The target is acyl carrier protein from Hyphomicrobiales.

Target sequence: MDKQADVISRLQAIFREELDLPNLQISPQSTPDDVDGWDSLATIRIVAAVEREFDREFEAAQIESIRSVADLISMIAA

Starting antibody Fv, numbered sequentially along each chain: VH: QVQLVQSGAEVKKPGASVKVSCKASGYTFSRGRLNWVRQAPGQGLEWMGEIIPKFDLAYYDEKFQGRVTMTRDTSISTAYMELSRLRSDDTAVYYCARVGEPGNRNFDYWGQGTTVTVSS VL: DIQMTQSPSFLSASVGDRVTITCRASQSIKDHLAWYQQKPEKAPKRLIYKASTLDSGVPSRFSGSGSGTEFTLTISSLQPEDFATYYCQQDRSTPLTFGQGTKLEIK

All structures and binding outcomes here are predictions from a modeled interface, not measurements.

## Step 1: heavy-chain R31F and L57I

With heavy-chain R31F and L57I together, predicted affinity falls sharply. In the starting design, R31 in CDR-H1 rests against target A78, and L57 in CDR-H2 lies against target Q4, I8, P28 and I73. The variant cannot be placed reliably on the target, so its contacts cannot show which swap is responsible. Neither is kept.

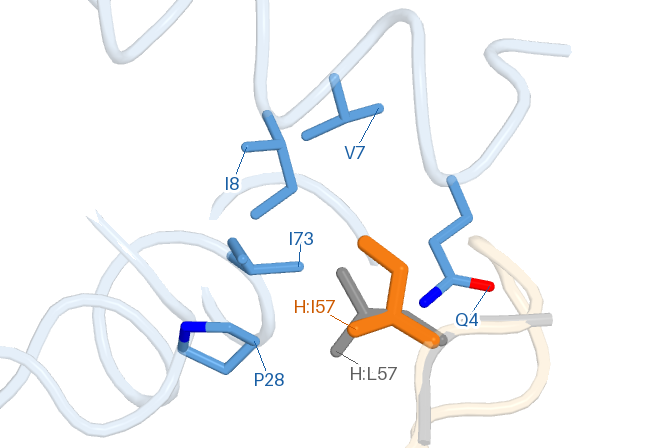
Heavy-chain L57I, overlaid on the earlier design's pose near target Q4, I8, P28 and I73, with the old side chain gray, the new one orange and target residues blue. Dashes in these pictures mark polar contacts in a single prediction; the discussion ignores those that don't recur across predictions.

## Step 2: heavy-chain F55W and light-chain T94H

Pairing heavy-chain F55W with light-chain T94H is predicted to be strongly deleterious. F55 in CDR-H2 sits among target D2, V7, I73, I76 and A77, while T94 in CDR-L3 hydrogen-bonds to target Q29. No dependable binding mode emerges after the swaps. Tryptophan may be too bulky for this mostly hydrophobic patch, but its effect cannot be separated from the histidine's. The start remains the best design so far.

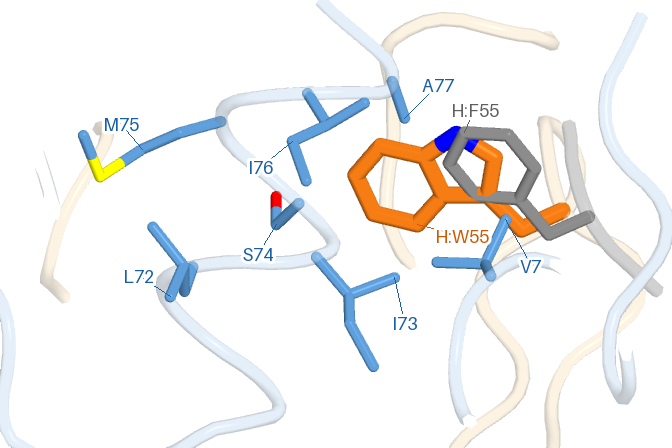
Heavy-chain F55W, overlaid on the earlier design's pose near target V7, I73, I76 and A77.

## Step 3: heavy-chain L57I

Predicted affinity rises with heavy-chain L57I alone. Isoleucine keeps leucine's contacts with target I8, P28 and I73 and gives up the one with Q4. Nearby, heavy-chain I52 gains a contact with target A70, and heavy-chain F55 loses its backbone hydrogen bond to target Q4.

Isoleucine branches closer to the backbone, a shape that may fit this nonpolar surface better. The result also suggests that the loss in step 1 comes from heavy-chain R31F or from the combination. L57I is carried forward.

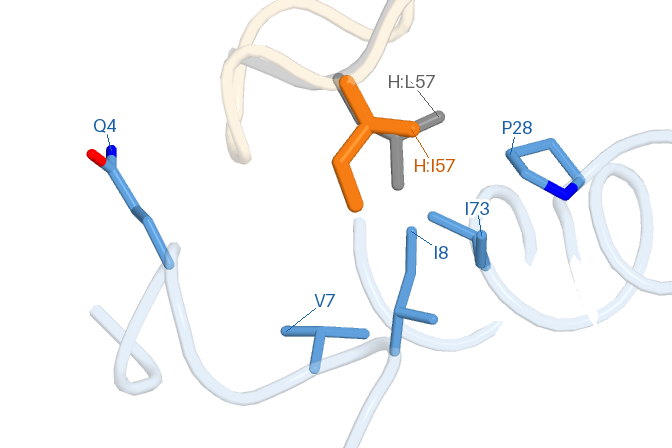
Heavy-chain L57I beside target Q4, V7, I8, P28 and I73.

## Step 4: heavy-chain R31S and light-chain T94Y

Heavy-chain R31S with light-chain T94Y is predicted to be deleterious. Where arginine lies against target A78, the short serine only grazes A77 and A78. The tyrosine settles against target Q29, which threonine hardly reaches in the best design so far.

Elsewhere, heavy-chain K54 trades a contact with target M1 for a hydrogen bond to the target A77 backbone, and light-chain D91 gains a salt bridge with target R67. The added polar contacts apparently do not make up for the cost, which could come from either swap. Both are dropped.

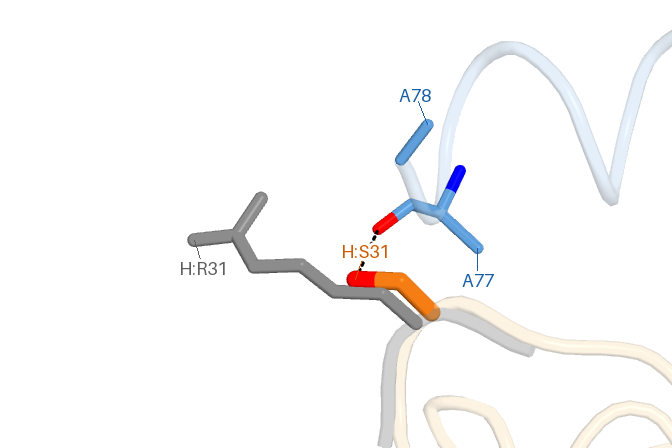
Heavy-chain R31S beside target A77 and A78.

## Step 5: light-chain R92W

Light-chain R92W, in CDR-L3, is predicted to be beneficial. The old arginine places its positive charge near that of target R67. Tryptophan preserves the backbone hydrogen bond to that residue and also lies against it, while heavy-chain K54 loses touch with target M1. The gain probably comes from replacing charge repulsion with a broad aromatic surface, a good partner for arginine. R92W joins the best design so far.

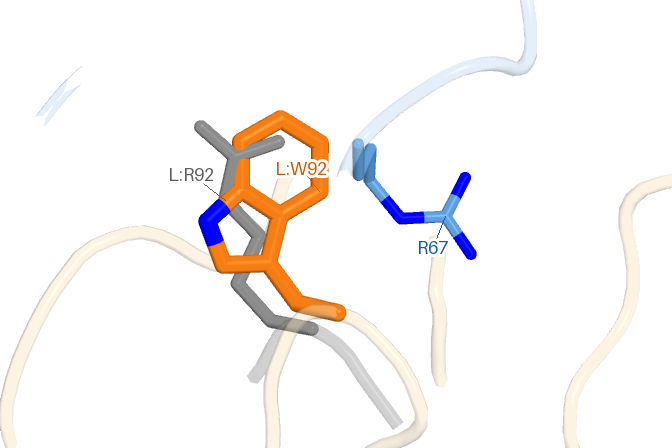
Light-chain R92W beside target R67.

## Step 6: heavy-chain R31Y and F55P

When heavy-chain R31Y and F55P are combined, predicted affinity falls steeply. The tyrosine reaches target A77 as well as A78, but the proline retains only target V7 and I73, leaving D2, I76 and A77. Heavy-chain I52 also parts from target S74, and heavy-chain G103 and light-chain D91 lose their backbone hydrogen bonds to target R67.

Proline covers less surface and constrains the backbone, which makes it the likelier cause, though the pair does not isolate it. Neither swap is retained.

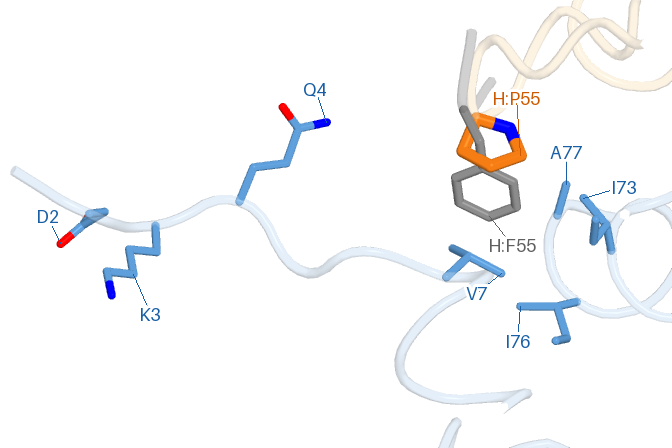
Heavy-chain F55P among target D2, V7, I73, I76 and A77.

## Step 7: heavy-chain I52T and I57L

Heavy-chain I52T plus the reversal I57L is predicted to be highly deleterious. Beforehand, I52 in CDR-H2 touches target I73 and S74, and I57 touches target V7, I8, P28 and I73. Afterward, the antibody's placement is too uncertain to read contacts from. The starting design has a defined interface with leucine at 57, so the smaller, more polar threonine plausibly contributes to the loss. Both isoleucines stay.

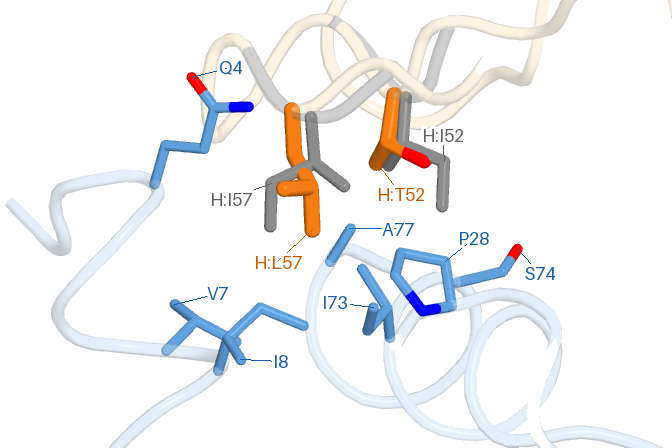
Heavy-chain I52T and I57L near target V7, I8, P28, I73 and S74.

## Step 8: heavy-chain D56G

Heavy-chain D56G is predicted to be neutral. This CDR-H2 aspartate only brushes target Q4, and glycine makes no lasting contact. Although it lies between two closely engaged residues, its side chain seems to add little. The best design so far keeps D56.

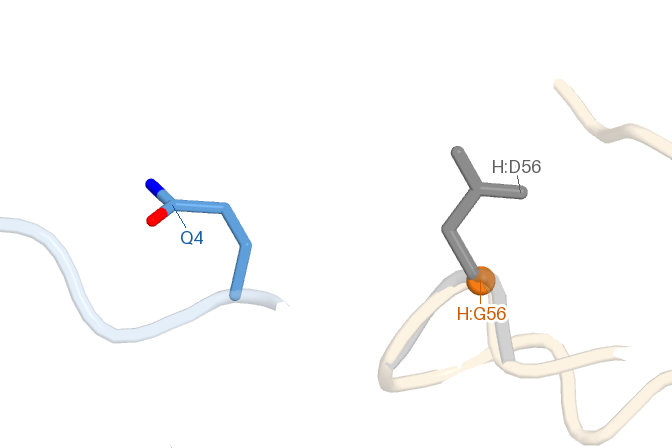
Heavy-chain D56G beside target Q4.

## Step 9: light-chain T94Y

On its own, light-chain T94Y makes predicted affinity fall. Threonine's faint contact with target Q29 gives way to a tyrosine against target S68. Heavy-chain R105 in CDR-H3 loses its hydrogen bond to S68 and moves away from target R67, gaining a hydrogen bond to the target S65 backbone and closer contact with target D71. Heavy-chain G103 loses its backbone hydrogen bond to R67.

The ring sits differently here than in step 4, yet both variants fare worse, suggesting that this position accommodates bulk poorly. T94 stays.

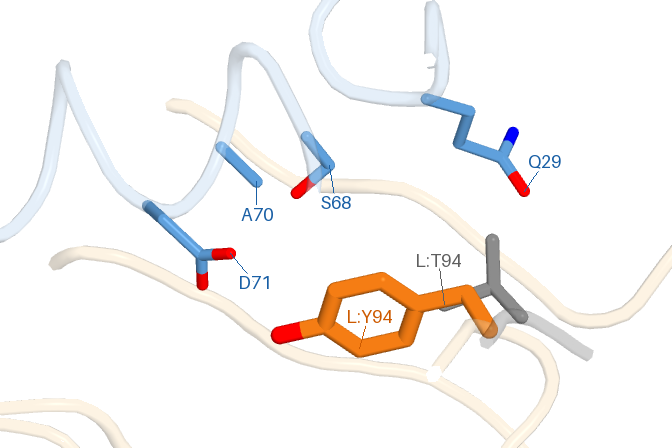
Light-chain T94Y near target Q29, S68, A70 and D71.

## Step 10: heavy-chain R33K

Predicted affinity falls sharply with heavy-chain R33K in CDR-H1. Arginine forms a salt bridge with target D71 and leans on target S74. Lysine still touches S74 and adds a hydrogen bond to it, but the salt bridge is gone. Heavy-chain I52 also loses target S74, and light-chain H32 no longer rests on target R67. Positive charge alone seems insufficient, with arginine's reach and forked tip probably needed to engage D71. R33 is kept.

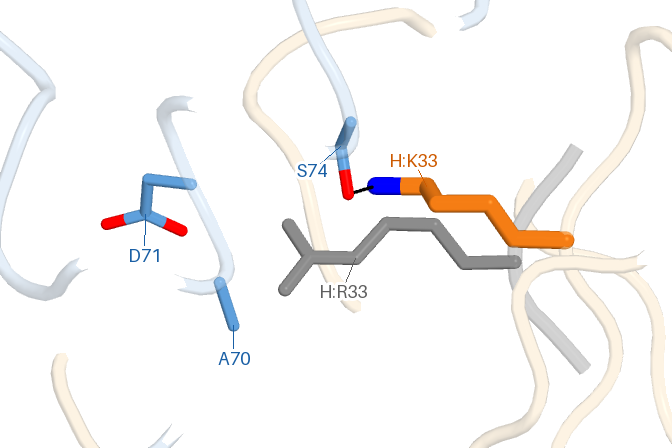
Heavy-chain R33K near target A70, D71 and S74.

## Step 11: heavy-chain K54T

The CDR-H2 swap heavy-chain K54T is predicted to be deleterious. Both lysine and threonine touch target A77, so the contacts do not explain the difference. A short, branched side chain may suit this loop position less well. The swap is set aside.

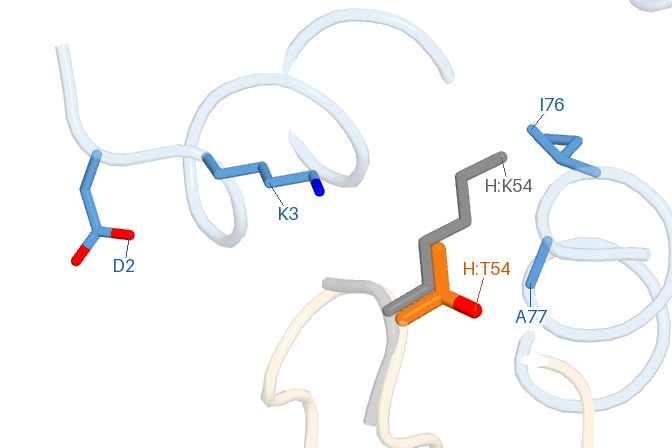
Heavy-chain K54T near target D2, K3, I76 and A77.

## Step 12: heavy-chain G103E and light-chain S93N

With heavy-chain G103E and light-chain S93N, predicted affinity rises. In CDR-H3, glycine's backbone hydrogen bond to target R67 disappears, and the glutamate only skims target S65. In CDR-L3, asparagine hydrogen-bonds to R67 where serine has no stable contact. Light-chain H32 loses its packing against R67, light-chain D91 its backbone bond to R67, and heavy-chain R105 its hydrogen bond to target S68.

The asparagine's bond may help, as may extra negative charge in the region of R67, but neither swap is isolated and the contacts only partly explain the gain. Both are carried forward.

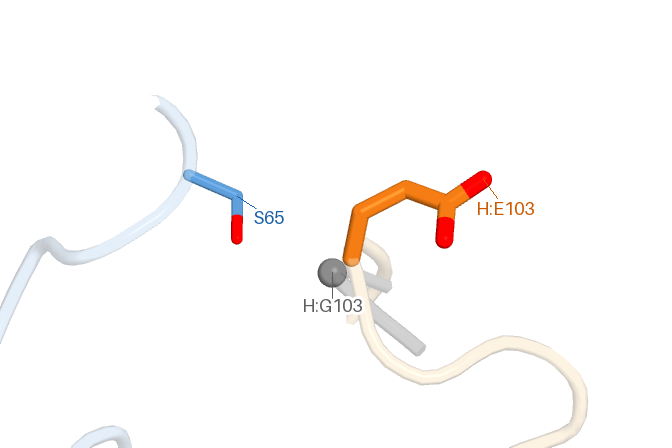
Heavy-chain G103E beside target S65.

## Step 13: heavy-chain K54W

Heavy-chain K54W leaves predicted affinity about unchanged. Tryptophan rests on target A77 just as lysine does. Heavy-chain R31 gains a hydrogen bond to the A77 backbone, and heavy-chain D56 gains a backbone hydrogen bond to target Q4. Taken with step 11, this suggests that side-chain reach matters more than charge at position 54. The best design so far retains lysine.

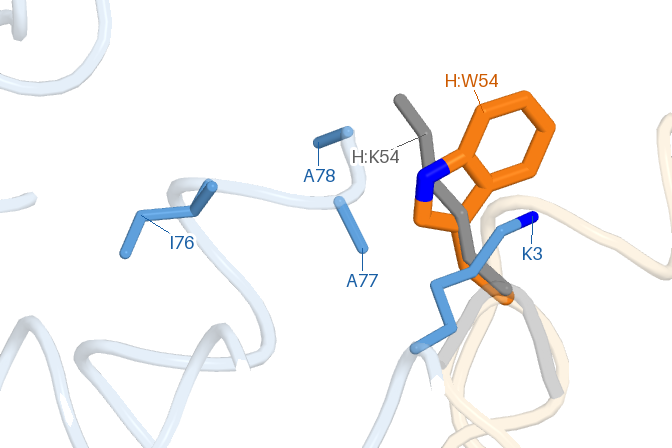
Heavy-chain K54W near target K3, I76, A77 and A78.

## Step 14: heavy-chain F55M

Heavy-chain F55M is predicted to be deleterious. Methionine holds on to target V7, I73, I76 and A77 but loses D2. It is still hydrophobic, yet its flexible chain probably fills the patch less well than a flat, rigid phenyl ring. F55 stays.

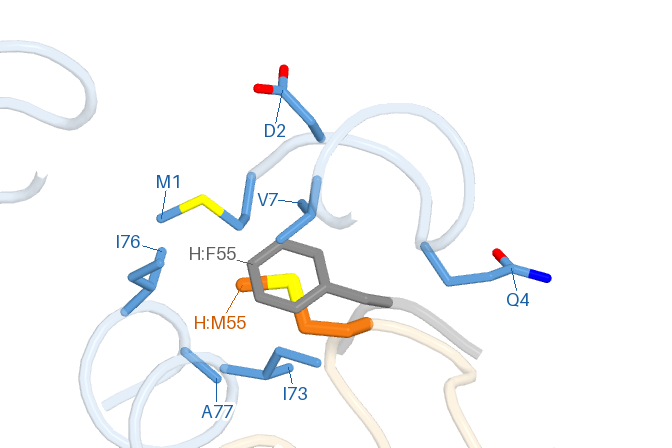
Heavy-chain F55M among target D2, V7, I73, I76 and A77.

## Step 15: heavy-chain I57N

After heavy-chain I57N, predicted affinity falls steeply. Isoleucine covers target I8, P28 and I73, whereas the asparagine variant has no well-defined position on the target. A polar amide would likely give up water without finding hydrogen-bond partners among these nonpolar side chains. The swap is not kept.

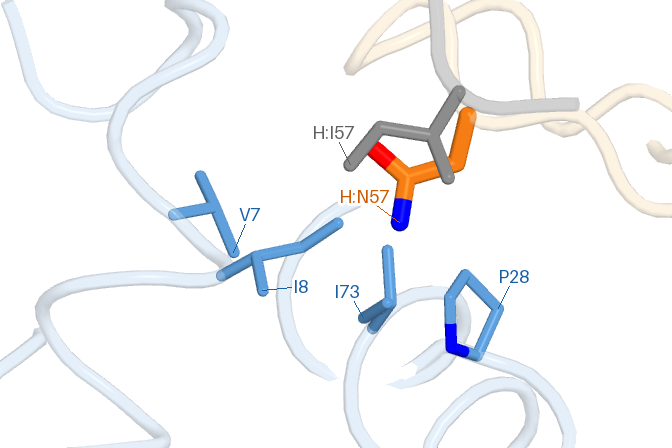
Heavy-chain I57N, overlaid on the earlier design's pose near target V7, I8, P28 and I73.

## The final design

The overall best is the design from step 12, carrying heavy-chain L57I and G103E and light-chain R92W and S93N. Its predicted affinity is far above the start's, and its interface is modeled with confidence.

Final sequence: VH: QVQLVQSGAEVKKPGASVKVSCKASGYTFSRGRLNWVRQAPGQGLEWMGEIIPKFDIAYYDEKFQGRVTMTRDTSISTAYMELSRLRSDDTAVYYCARVGEPENRNFDYWGQGTTVTVSS VL: DIQMTQSPSFLSASVGDRVTITCRASQSIKDHLAWYQQKPEKAPKRLIYKASTLDSGVPSRFSGSGSGTEFTLTISSLQPEDFATYYCQQDWNTPLTFGQGTKLEIK

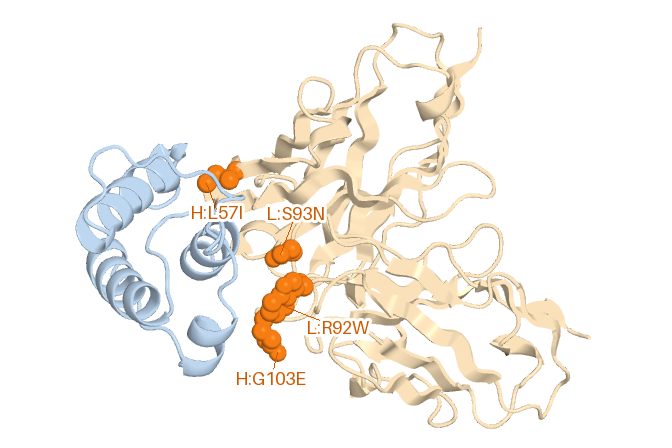
The whole final complex, with the target pale blue, the binder pale orange and side chains that differ from the start as orange spheres.

## What this target wants

The predictions favor a hydrophobic CDR-H2 over the patch around target I73. That means heavy-chain I52, phenylalanine at 55 and isoleucine at 57, with Y59, which is never varied, against target P28, Q29 and A70. They also favor arginine at heavy-chain 33 to pair with target D71, alongside heavy-chain R105. Target R67 is best met by an aromatic light-chain W92, with the hydrogen-bonding light-chain N93 and acidic heavy-chain E103 supported only as a pair.

Heavy-chain 56 tolerates glycine, and 54 accepts lysine or tryptophan better than threonine. The predictions argue against a polar residue at heavy-chain 57, replacing the phenyl ring at heavy-chain 55, lysine at heavy-chain 33, a positive charge at light-chain 92 and a bulky ring at light-chain 94.